Mutational analysis of an antibody Fv against a CopG family regulator

The target was a CopG family transcriptional regulator from Microbacteriaceae.

Target sequence (residues cited without a prefix): MAETDAPTKKNTGTVRLNVNLNADTANALKHIAEERQISVTEAVRRAVAVYDYIDSESRKGRRIQTSNQDREDIREFVMMG

Starting Fv (heavy and light chains prefixed H: and L:, each numbered sequentially): VH: QVQLVQSGAEVKKPGSSVKVSCKASGGSINQMVLSWVRQAPGQGLEWMGWIVPKGGYTNYAQKFQGRVIITADESSNTAYMELNSLKSEDTAVYYCAKILSNGFFVVTGYINQIFDIWGQGTMVTVSS VL: DIVLTQTPLSLPVSLGDQASISCRSSQSVLDSSGNNYLHWYLQKPGQSPKLLIYKASNRFSGVPDRFSGSGSGTDFTLKISRVEAEDLGVYFCSQSLPGYPVTFGAGTKLELK

Backbone model:
Amino acid sequence: MAETDAPTKKNTGTVRLNVNLNADTANALKHIAEERQISVTEAVRRAVAVYDYIDSESRKGRRIQTSNQDREDIREFVMMG
Amino acid sequence: QVQLVQSGAEVKKPGSSVKVSCKASGGSINQMVLSWVRQAPGQGLEWMGWIVPKGGYTNYAQKFQGRVIITADESSNTAYMELNSLKSEDTAVYYCAKILSNGFFVVTGYINQIFDIWGQGTMVTVSS
Amino acid sequence: DIVLTQTPLSLPVSLGDQASISCRSSQSVLDSSGNNYLHWYLQKPGQSPKLLIYKASNRFSGVPDRFSGSGSGTDFTLKISRVEAEDLGVYFCSQSLPGYPVTFGAGTKLELK
């Protein structure tokens, strides 16, 4: 008895996920895609990658900050959860 | 589910101080951003300040700067609002409220605040 | 500070009526990303406020679909398609535009005729 790890769409190297998004989140994804001139799928891909990295660093106790070009005006992102 | 339970009503004299507590259940306060909002009898709502307990960051409305101190104690899962130099016009119901979050918060001055969970309110009466 | 003006201040209704409440902002609460930082709360007698609508038109979890929000920039409306007894109370609009302290409208009391 063998079970495949992926659906019949393996030849694309992708997995289809069905998710329900509220309008606020869906609109944010469309805005990102339009602003960056990328697909919604690519916007999701980038958002997940960024979130995963930042969340991992936060769990290690690192501070997540932005600054102006002179490395002043520090703003801190506090991960909730 | 998250709940916020506040301390009981208080009667105070002018010039004194009050400290209202807000205990969270169903979640850690280190996973929340909390605000204090008051409502004078027959009046509208007035924002006082917020706290991010994780990291101890606060911001206060200009009207209350110098008179209000907002703190949090992770071990008791409780936030506090202390208002000093009380006047009769400070008579109000004081609410703690949780800010609706998308999983992170940027520490800066005035932020987007949408209040999804409110405490039951604490009546503070200031009279001589 | 951004001033919110609600009209009417009192709105007498019969159950089943359509109700409409206006909130006008002293300056735009629309940001460059298209977000309107205008929200609606209901405070029933003796209770704390409860969130109904956020960012002009998004119903919060558990809010019945008879509630709808609309508007942009400076002019916003909350509508109740068929008023039920549980809808009675005071409705507040609130704005939370980043860079400005949160403010609230004075409230609109929805009450039986």

All structures and outcomes described here were computed, so each verdict reflects a prediction rather than a laboratory measurement.

Trial 1. H:Val33 to Glu in CDR-H1 was combined with H:Thr108 to Leu in CDR-H3; the original residues only grazed Met80 and Arg75, respectively. The pair appeared detrimental to predicted binding, and the starting Fv remained the working design. The variant could not be placed reliably on the target, and neither mutation could be blamed individually.

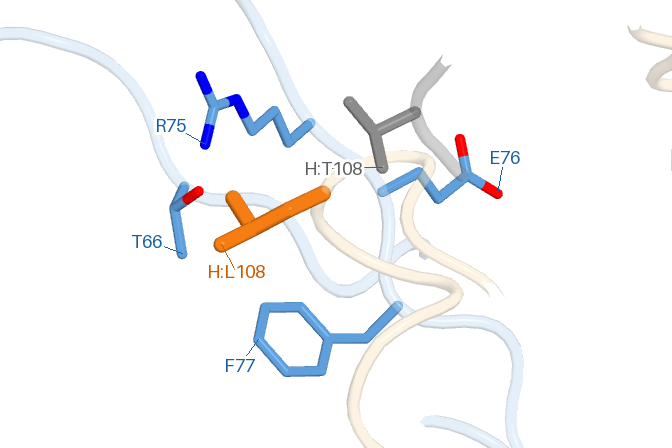
H:Thr108 to Leu, overlaid on the earlier pose near Arg75 and Glu76, with the old side chain gray, the new one orange and target residues blue. Only one of the repeated predictions is pictured each time, with dashes for its possible hydrogen bonds; some don't hold up in repeat predictions, and the text doesn't count them.

Trial 2. H:Tyr57 to Ile replaced a CDR-H2 residue that hydrogen-bonded to Arg63 and Glu76 and lay against the latter. With this mutation applied, modelled binding was reduced. No dependable binding geometry emerged, but isoleucine lacks both the flat ring and the hydroxyl that presumably suited this charged patch.

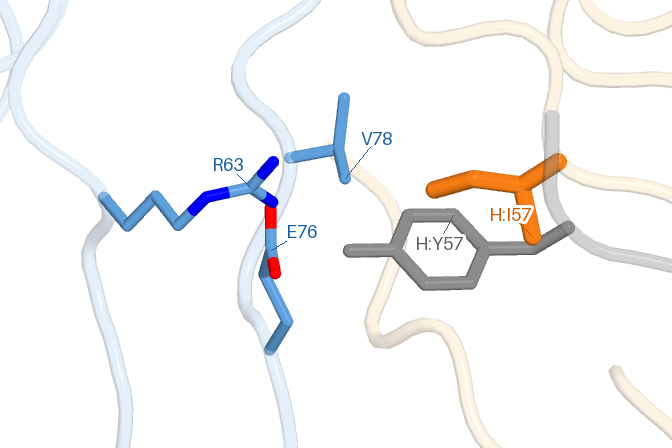
H:Tyr57 to Ile, beside Arg63, Glu76 and Val78.

Trial 3. H:Phe104 to Gly removed a CDR-H3 ring that rested on the strand residues Phe77 and Met79. Predicted affinity improved greatly, and the variant became the working design. H:Gly104 took over the backbone hydrogen bond to Met80 from H:Gly103, while H:Phe105 gave up its backbone bond to Val78 and moved onto Phe77. H:Val33 gained packing against Met80 and H:Tyr57 against Val78, although H:Gln31 lost its bond to Gly81. The flexible glycine probably let the loop shift by one residue along the strand, with the neighbouring phenylalanine replacing the lost ring.

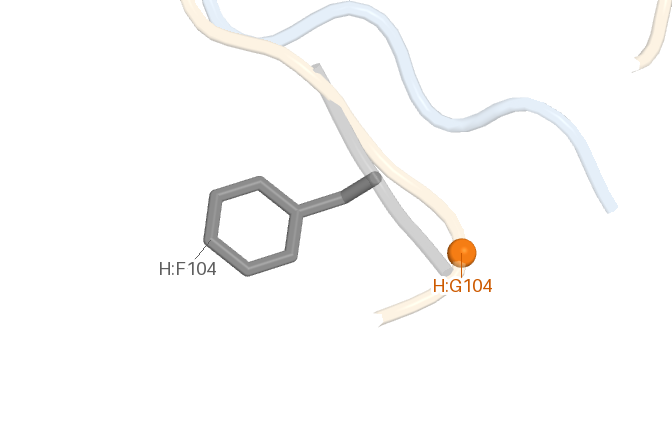
H:Phe104 to Gly, with the old binder overlaid on the new pose.

Trial 4. H:Tyr57 to Glu replaced the ring that now contacted Val78 as well as Arg63 and Glu76. Engineered into the working design, it sharply loosened predicted binding. The complex could not be modelled with confidence; repulsion from Glu76 and the loss of aromatic packing were plausible causes.

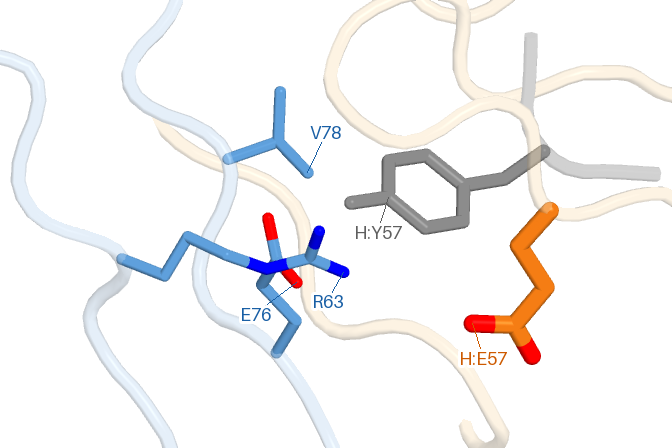
H:Tyr57 to Glu, beside Arg63, Glu76 and Val78.

Trial 5. H:Tyr57 to Lys, at the same site, was paired with H:Phe105 to Arg, which replaced the ring covering Phe77 and Met79. Together they appeared highly detrimental to computed binding. No reliable pose was found. Exchanging two aromatic rings for flexible cations probably sacrificed nonpolar packing, although their separate costs were unknown.

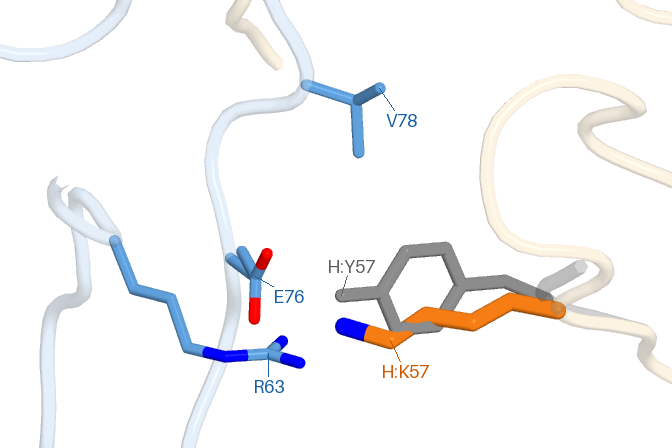
H:Tyr57 to Lys, overlaid on the earlier pose near Arg63, Glu76 and Val78.

Trial 6. L:Ser33 to His enlarged a CDR-L1 residue that just reached His31 on a target helix. With this mutation applied, predicted binding was maintained, and the working design kept serine. The new ring lay against His31, a contact that apparently added little.

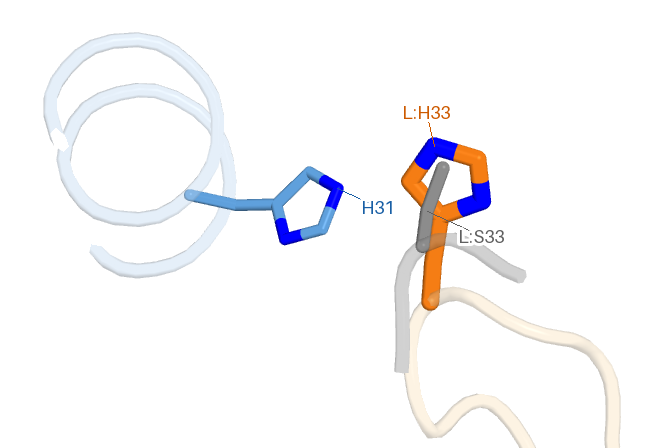
L:Ser33 to His, beside the target's His31.

Trial 7. H:Val52 to Asp altered a CDR-H2 residue in contact with Val78. For this variant, computed affinity declined steeply. Its placement on the target was uncertain, but a carboxylate facing Val78 would presumably have had to shed water without gaining a polar partner.

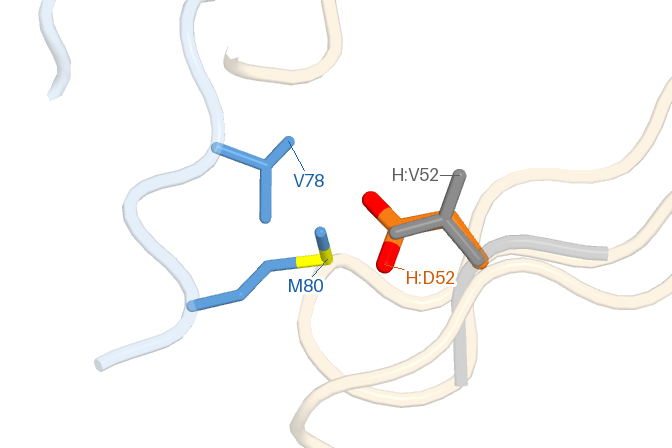
H:Val52 to Asp, overlaid on the earlier pose near Val78 and Met80.

Trial 8. H:Val107 to Tyr enlarged a CDR-H3 side chain lying against Arg75 and Phe77. Engineered into the working design, it tightened predicted binding and was retained. Tyrosine kept both contacts, extended to Thr66 and Glu76, and hydrogen-bonded to Thr66, while H:Val33 lost contact with Met80. A broad ring with a polar tip seemed to suit this mixed surface.

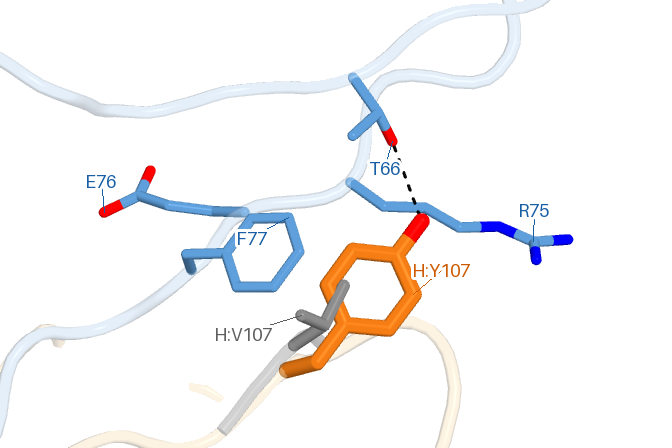
H:Val107 to Tyr, among Thr66, Arg75, Glu76 and Phe77.

Trial 9. H:Gly56 to Asp in CDR-H2 and H:Ser101 to Val in CDR-H3 changed two residues without consistent target contacts. The pair appeared beneficial to modelled binding, and both were carried forward. H:Val101 settled against Met80, H:Val33 regained that residue, and H:Gln31 again bonded to the Gly81 backbone; H:Asp56 found no lasting partner. Better hydrophobic enclosure of Met80 was a plausible explanation, but neither mutation was tested alone.

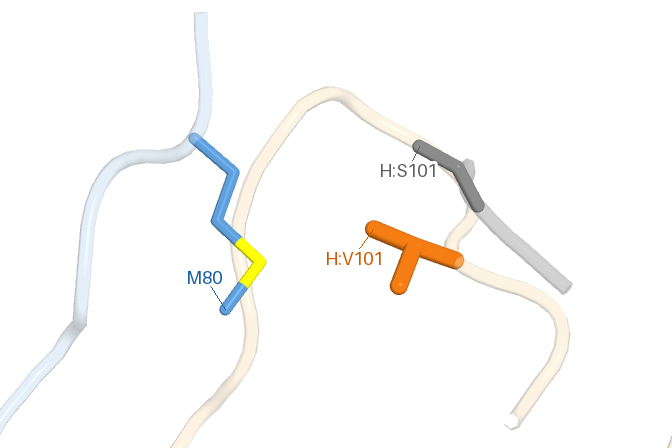
H:Ser101 to Val, beside Met80.

Trial 10. H:Gln31 to Arg changed the CDR-H1 residue that touched Met80 and bonded to the Gly81 backbone. With it applied, predicted binding was essentially unchanged, and glutamine was kept. Arginine still lay against Met80 but bonded to that residue's backbone instead, while H:Val33 lost its Met80 contact. One long hydrogen-bond donor apparently substituted for another.

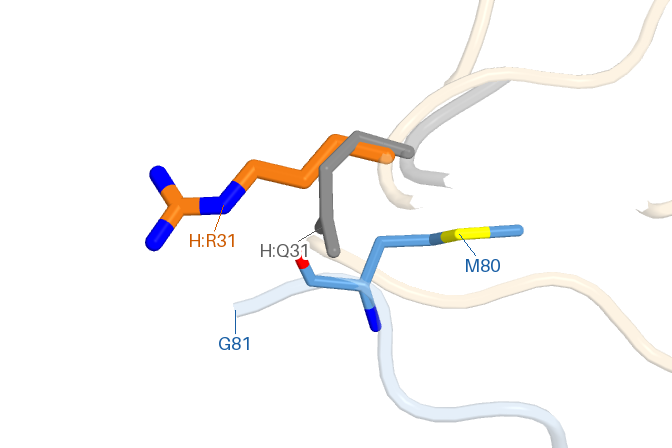
H:Gln31 to Arg, beside Met80 and Gly81.

Trial 11. H:Tyr57 to His put a smaller ring at the site contacting Arg63, Glu76 and Val78. For this variant, computed affinity held steady, and tyrosine stayed. Histidine preserved the packing and hydrogen bond with Glu76, though the Arg63 and Val78 contacts lapsed, as did that between L:Ser33 and His31. Set beside the earlier substitutions, this suggested that an aromatic ring able to bond to Glu76 mattered most.

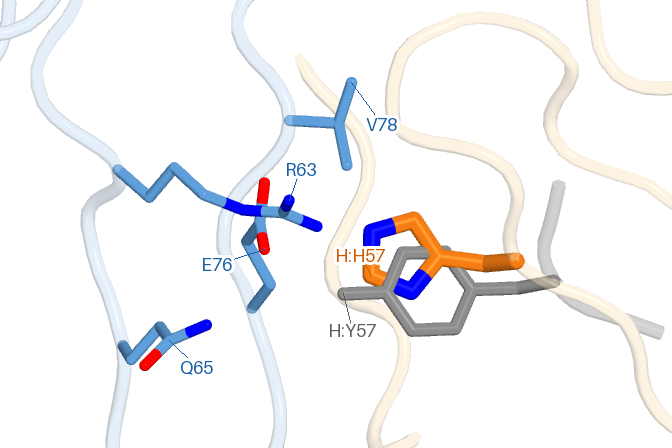
H:Tyr57 to His, among Arg63, Gln65, Glu76 and Val78.

Trial 12. H:Ser28 to Thr, at a CDR-H1 position with no stable target contact, accompanied H:Gln31 to Arg, at the site touching Met80 and Gly81. Engineered into the working design, the pair preserved predicted binding and was not adopted. Arginine again met Met80 and bonded to its backbone, while threonine seemed to be a bystander.

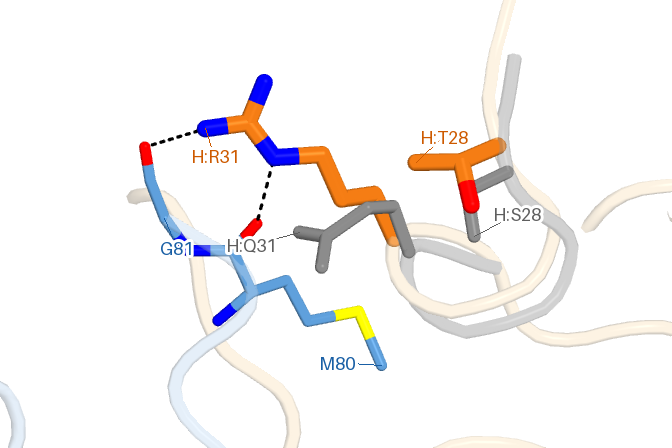
H:Gln31 to Arg and H:Ser28 to Thr, with Met80 and Gly81.

Trial 13. L:Tyr100 to Thr shortened a CDR-L3 residue that did not consistently reach the target. The mutation appeared inconsequential for modelled binding and was set aside. Threonine made no persistent contact either, suggesting that the position lay outside the interface.

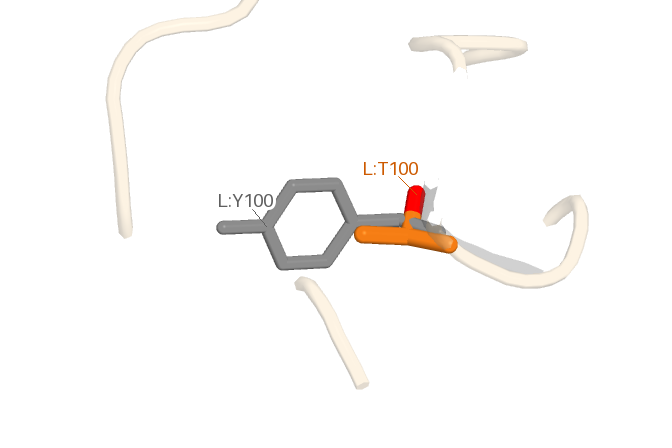
L:Tyr100 to Thr, with no target residue close enough to be drawn.

Trial 14. L:Ser33 to Pro replaced a serine that by now both touched and hydrogen-bonded to His31. With proline in place, computed binding was maintained, leaving the working design unchanged. The packing persisted without the hydrogen bond, which therefore seemed dispensable.

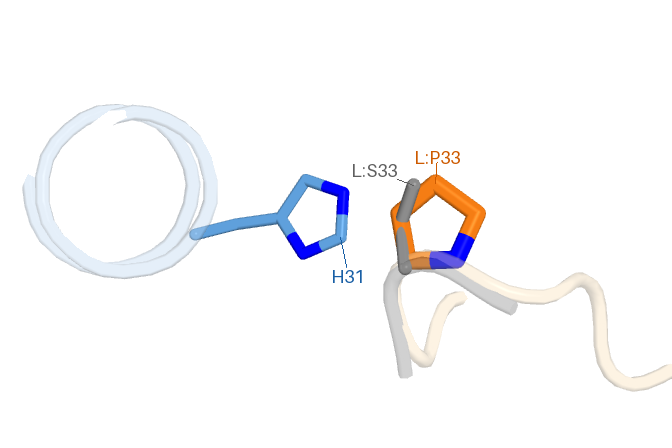
L:Ser33 to Pro, beside the target's His31.

Trial 15. L:Lys55 to Tyr changed the CDR-L2 residue that formed a salt bridge with the helical Asp24. For this variant, predicted affinity held steady, and lysine was retained. Tyrosine and L:Asn35 both rested against Asp24, L:Asn35 hydrogen-bonded to Asn27, and the L:Ser32 backbone bonded to His31. These contacts may have offset the lost charge pair.

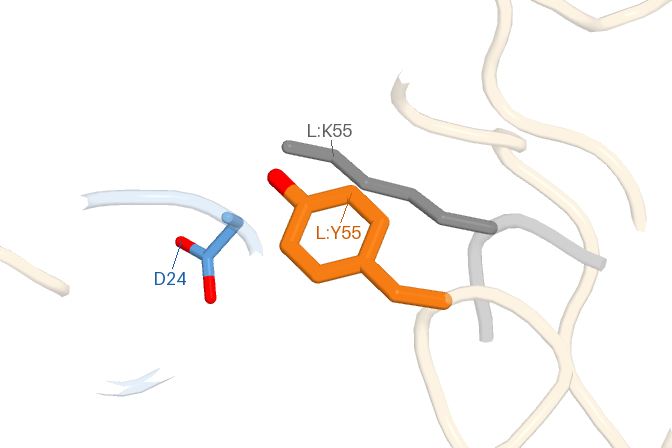
L:Lys55 to Tyr, beside Asp24.

Trial 16. H:Tyr107 to Lys replaced the ring that bonded to Thr66 and spanned Arg75, Glu76 and Phe77. Engineered into the working design, it loosened modelled binding severely. Lysine retained only Phe77, while H:Gln31 lost Met80 and Gly81 and H:Val33 lost Met80. A slender chain probably could not cover the same surface, and its charge may have been unfavourable near Arg75.

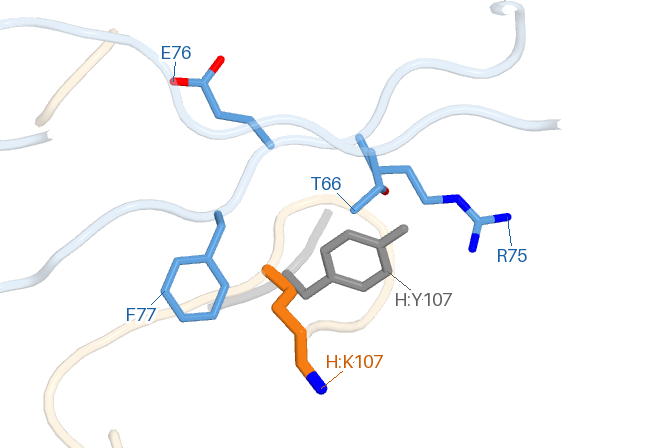
H:Tyr107 to Lys, among Thr66, Arg75, Glu76 and Phe77.

Trial 17. H:Tyr107 to Arg placed a larger cation at the same site between Thr66 and Phe77. It appeared strongly detrimental to predicted binding. Again only the Phe77 contact survived at this position, and H:Val33, L:Ser33 and L:Lys55 lost interactions with Met80, His31 and Asp24, respectively. Even a planar guanidinium group seemed a poor substitute for the neutral ring.

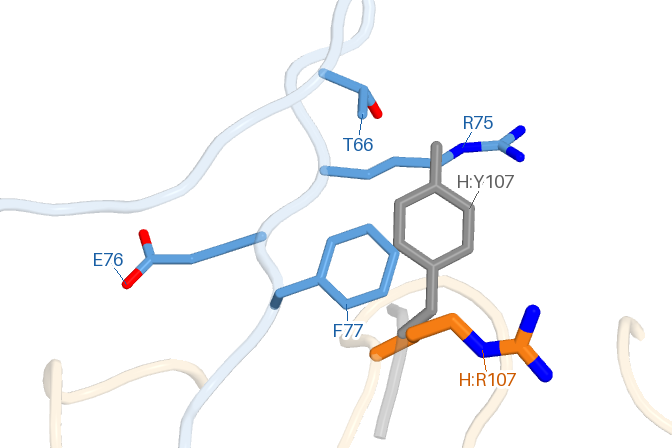
H:Tyr107 to Arg, among Thr66, Arg75, Glu76 and Phe77.

Trial 18. H:Val33 to Pro and H:Gly104 to Leu altered two partners of Met80, the first through packing and the second through a backbone hydrogen bond. With both applied, computed binding was reduced, and neither was kept. Both interactions persisted, and leucine added contacts with Tyr51 and Met79, so the contacts did not explain the decline. Either mutation might have strained its loop.

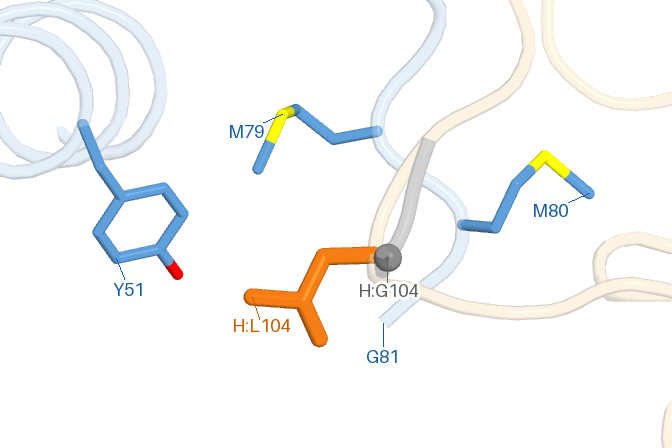
H:Gly104 to Leu, among Tyr51, Met79, Met80 and Gly81.

The best design overall carried H:Phe104 to Gly, H:Val107 to Tyr, H:Gly56 to Asp and H:Ser101 to Val. It was predicted to bind far better than the starting Fv, with moderate confidence in the modelled interface.

Final sequence: VH: QVQLVQSGAEVKKPGSSVKVSCKASGGSINQMVLSWVRQAPGQGLEWMGWIVPKGDYTNYAQKFQGRVIITADESSNTAYMELNSLKSEDTAVYYCAKILVNGGFVYTGYINQIFDIWGQGTMVTVSS VL: DIVLTQTPLSLPVSLGDQASISCRSSQSVLDSSGNNYLHWYLQKPGQSPKLLIYKASNRFSGVPDRFSGSGSGTDFTLKISRVEAEDLGVYFCSQSLPGYPVTFGAGTKLELK

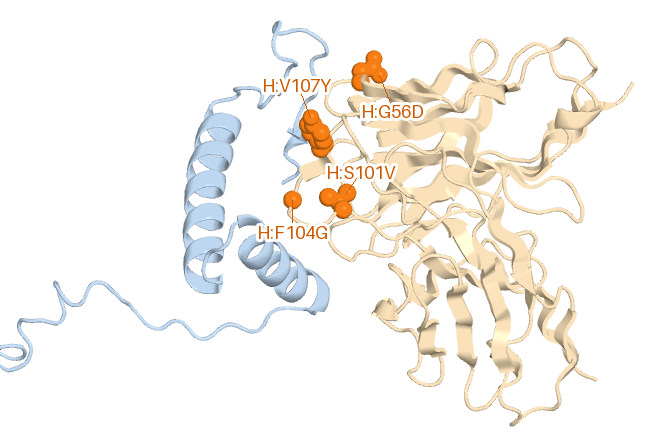
The final complex, with the target pale blue, the binder pale orange and side chains that differ from the start shown as orange spheres.

Taken together, the predictions favoured a binder that paired CDR-H3 with the target's backbone, joining H:Gly104, H:Val106 and H:Thr108 to Met80, Val78 and Glu76, respectively. They favoured glycine over phenylalanine at H:104, tyrosine at H:107 reaching Thr66, and a hydrogen-bonding ring, tyrosine or histidine, at H:57 beside Glu76. Nonpolar side chains completed the preferred interface: H:Phe105 on Phe77 and Met79, H:Val52 on Val78, and H:Val33 and H:Val101 around Met80. H:31 accepted glutamine or arginine, and the light-chain positions tested tolerated change without gain. The predictions argued most strongly against charged replacements for the packing residues, particularly aspartate at H:52, glutamate at H:57, and lysine or arginine at H:107.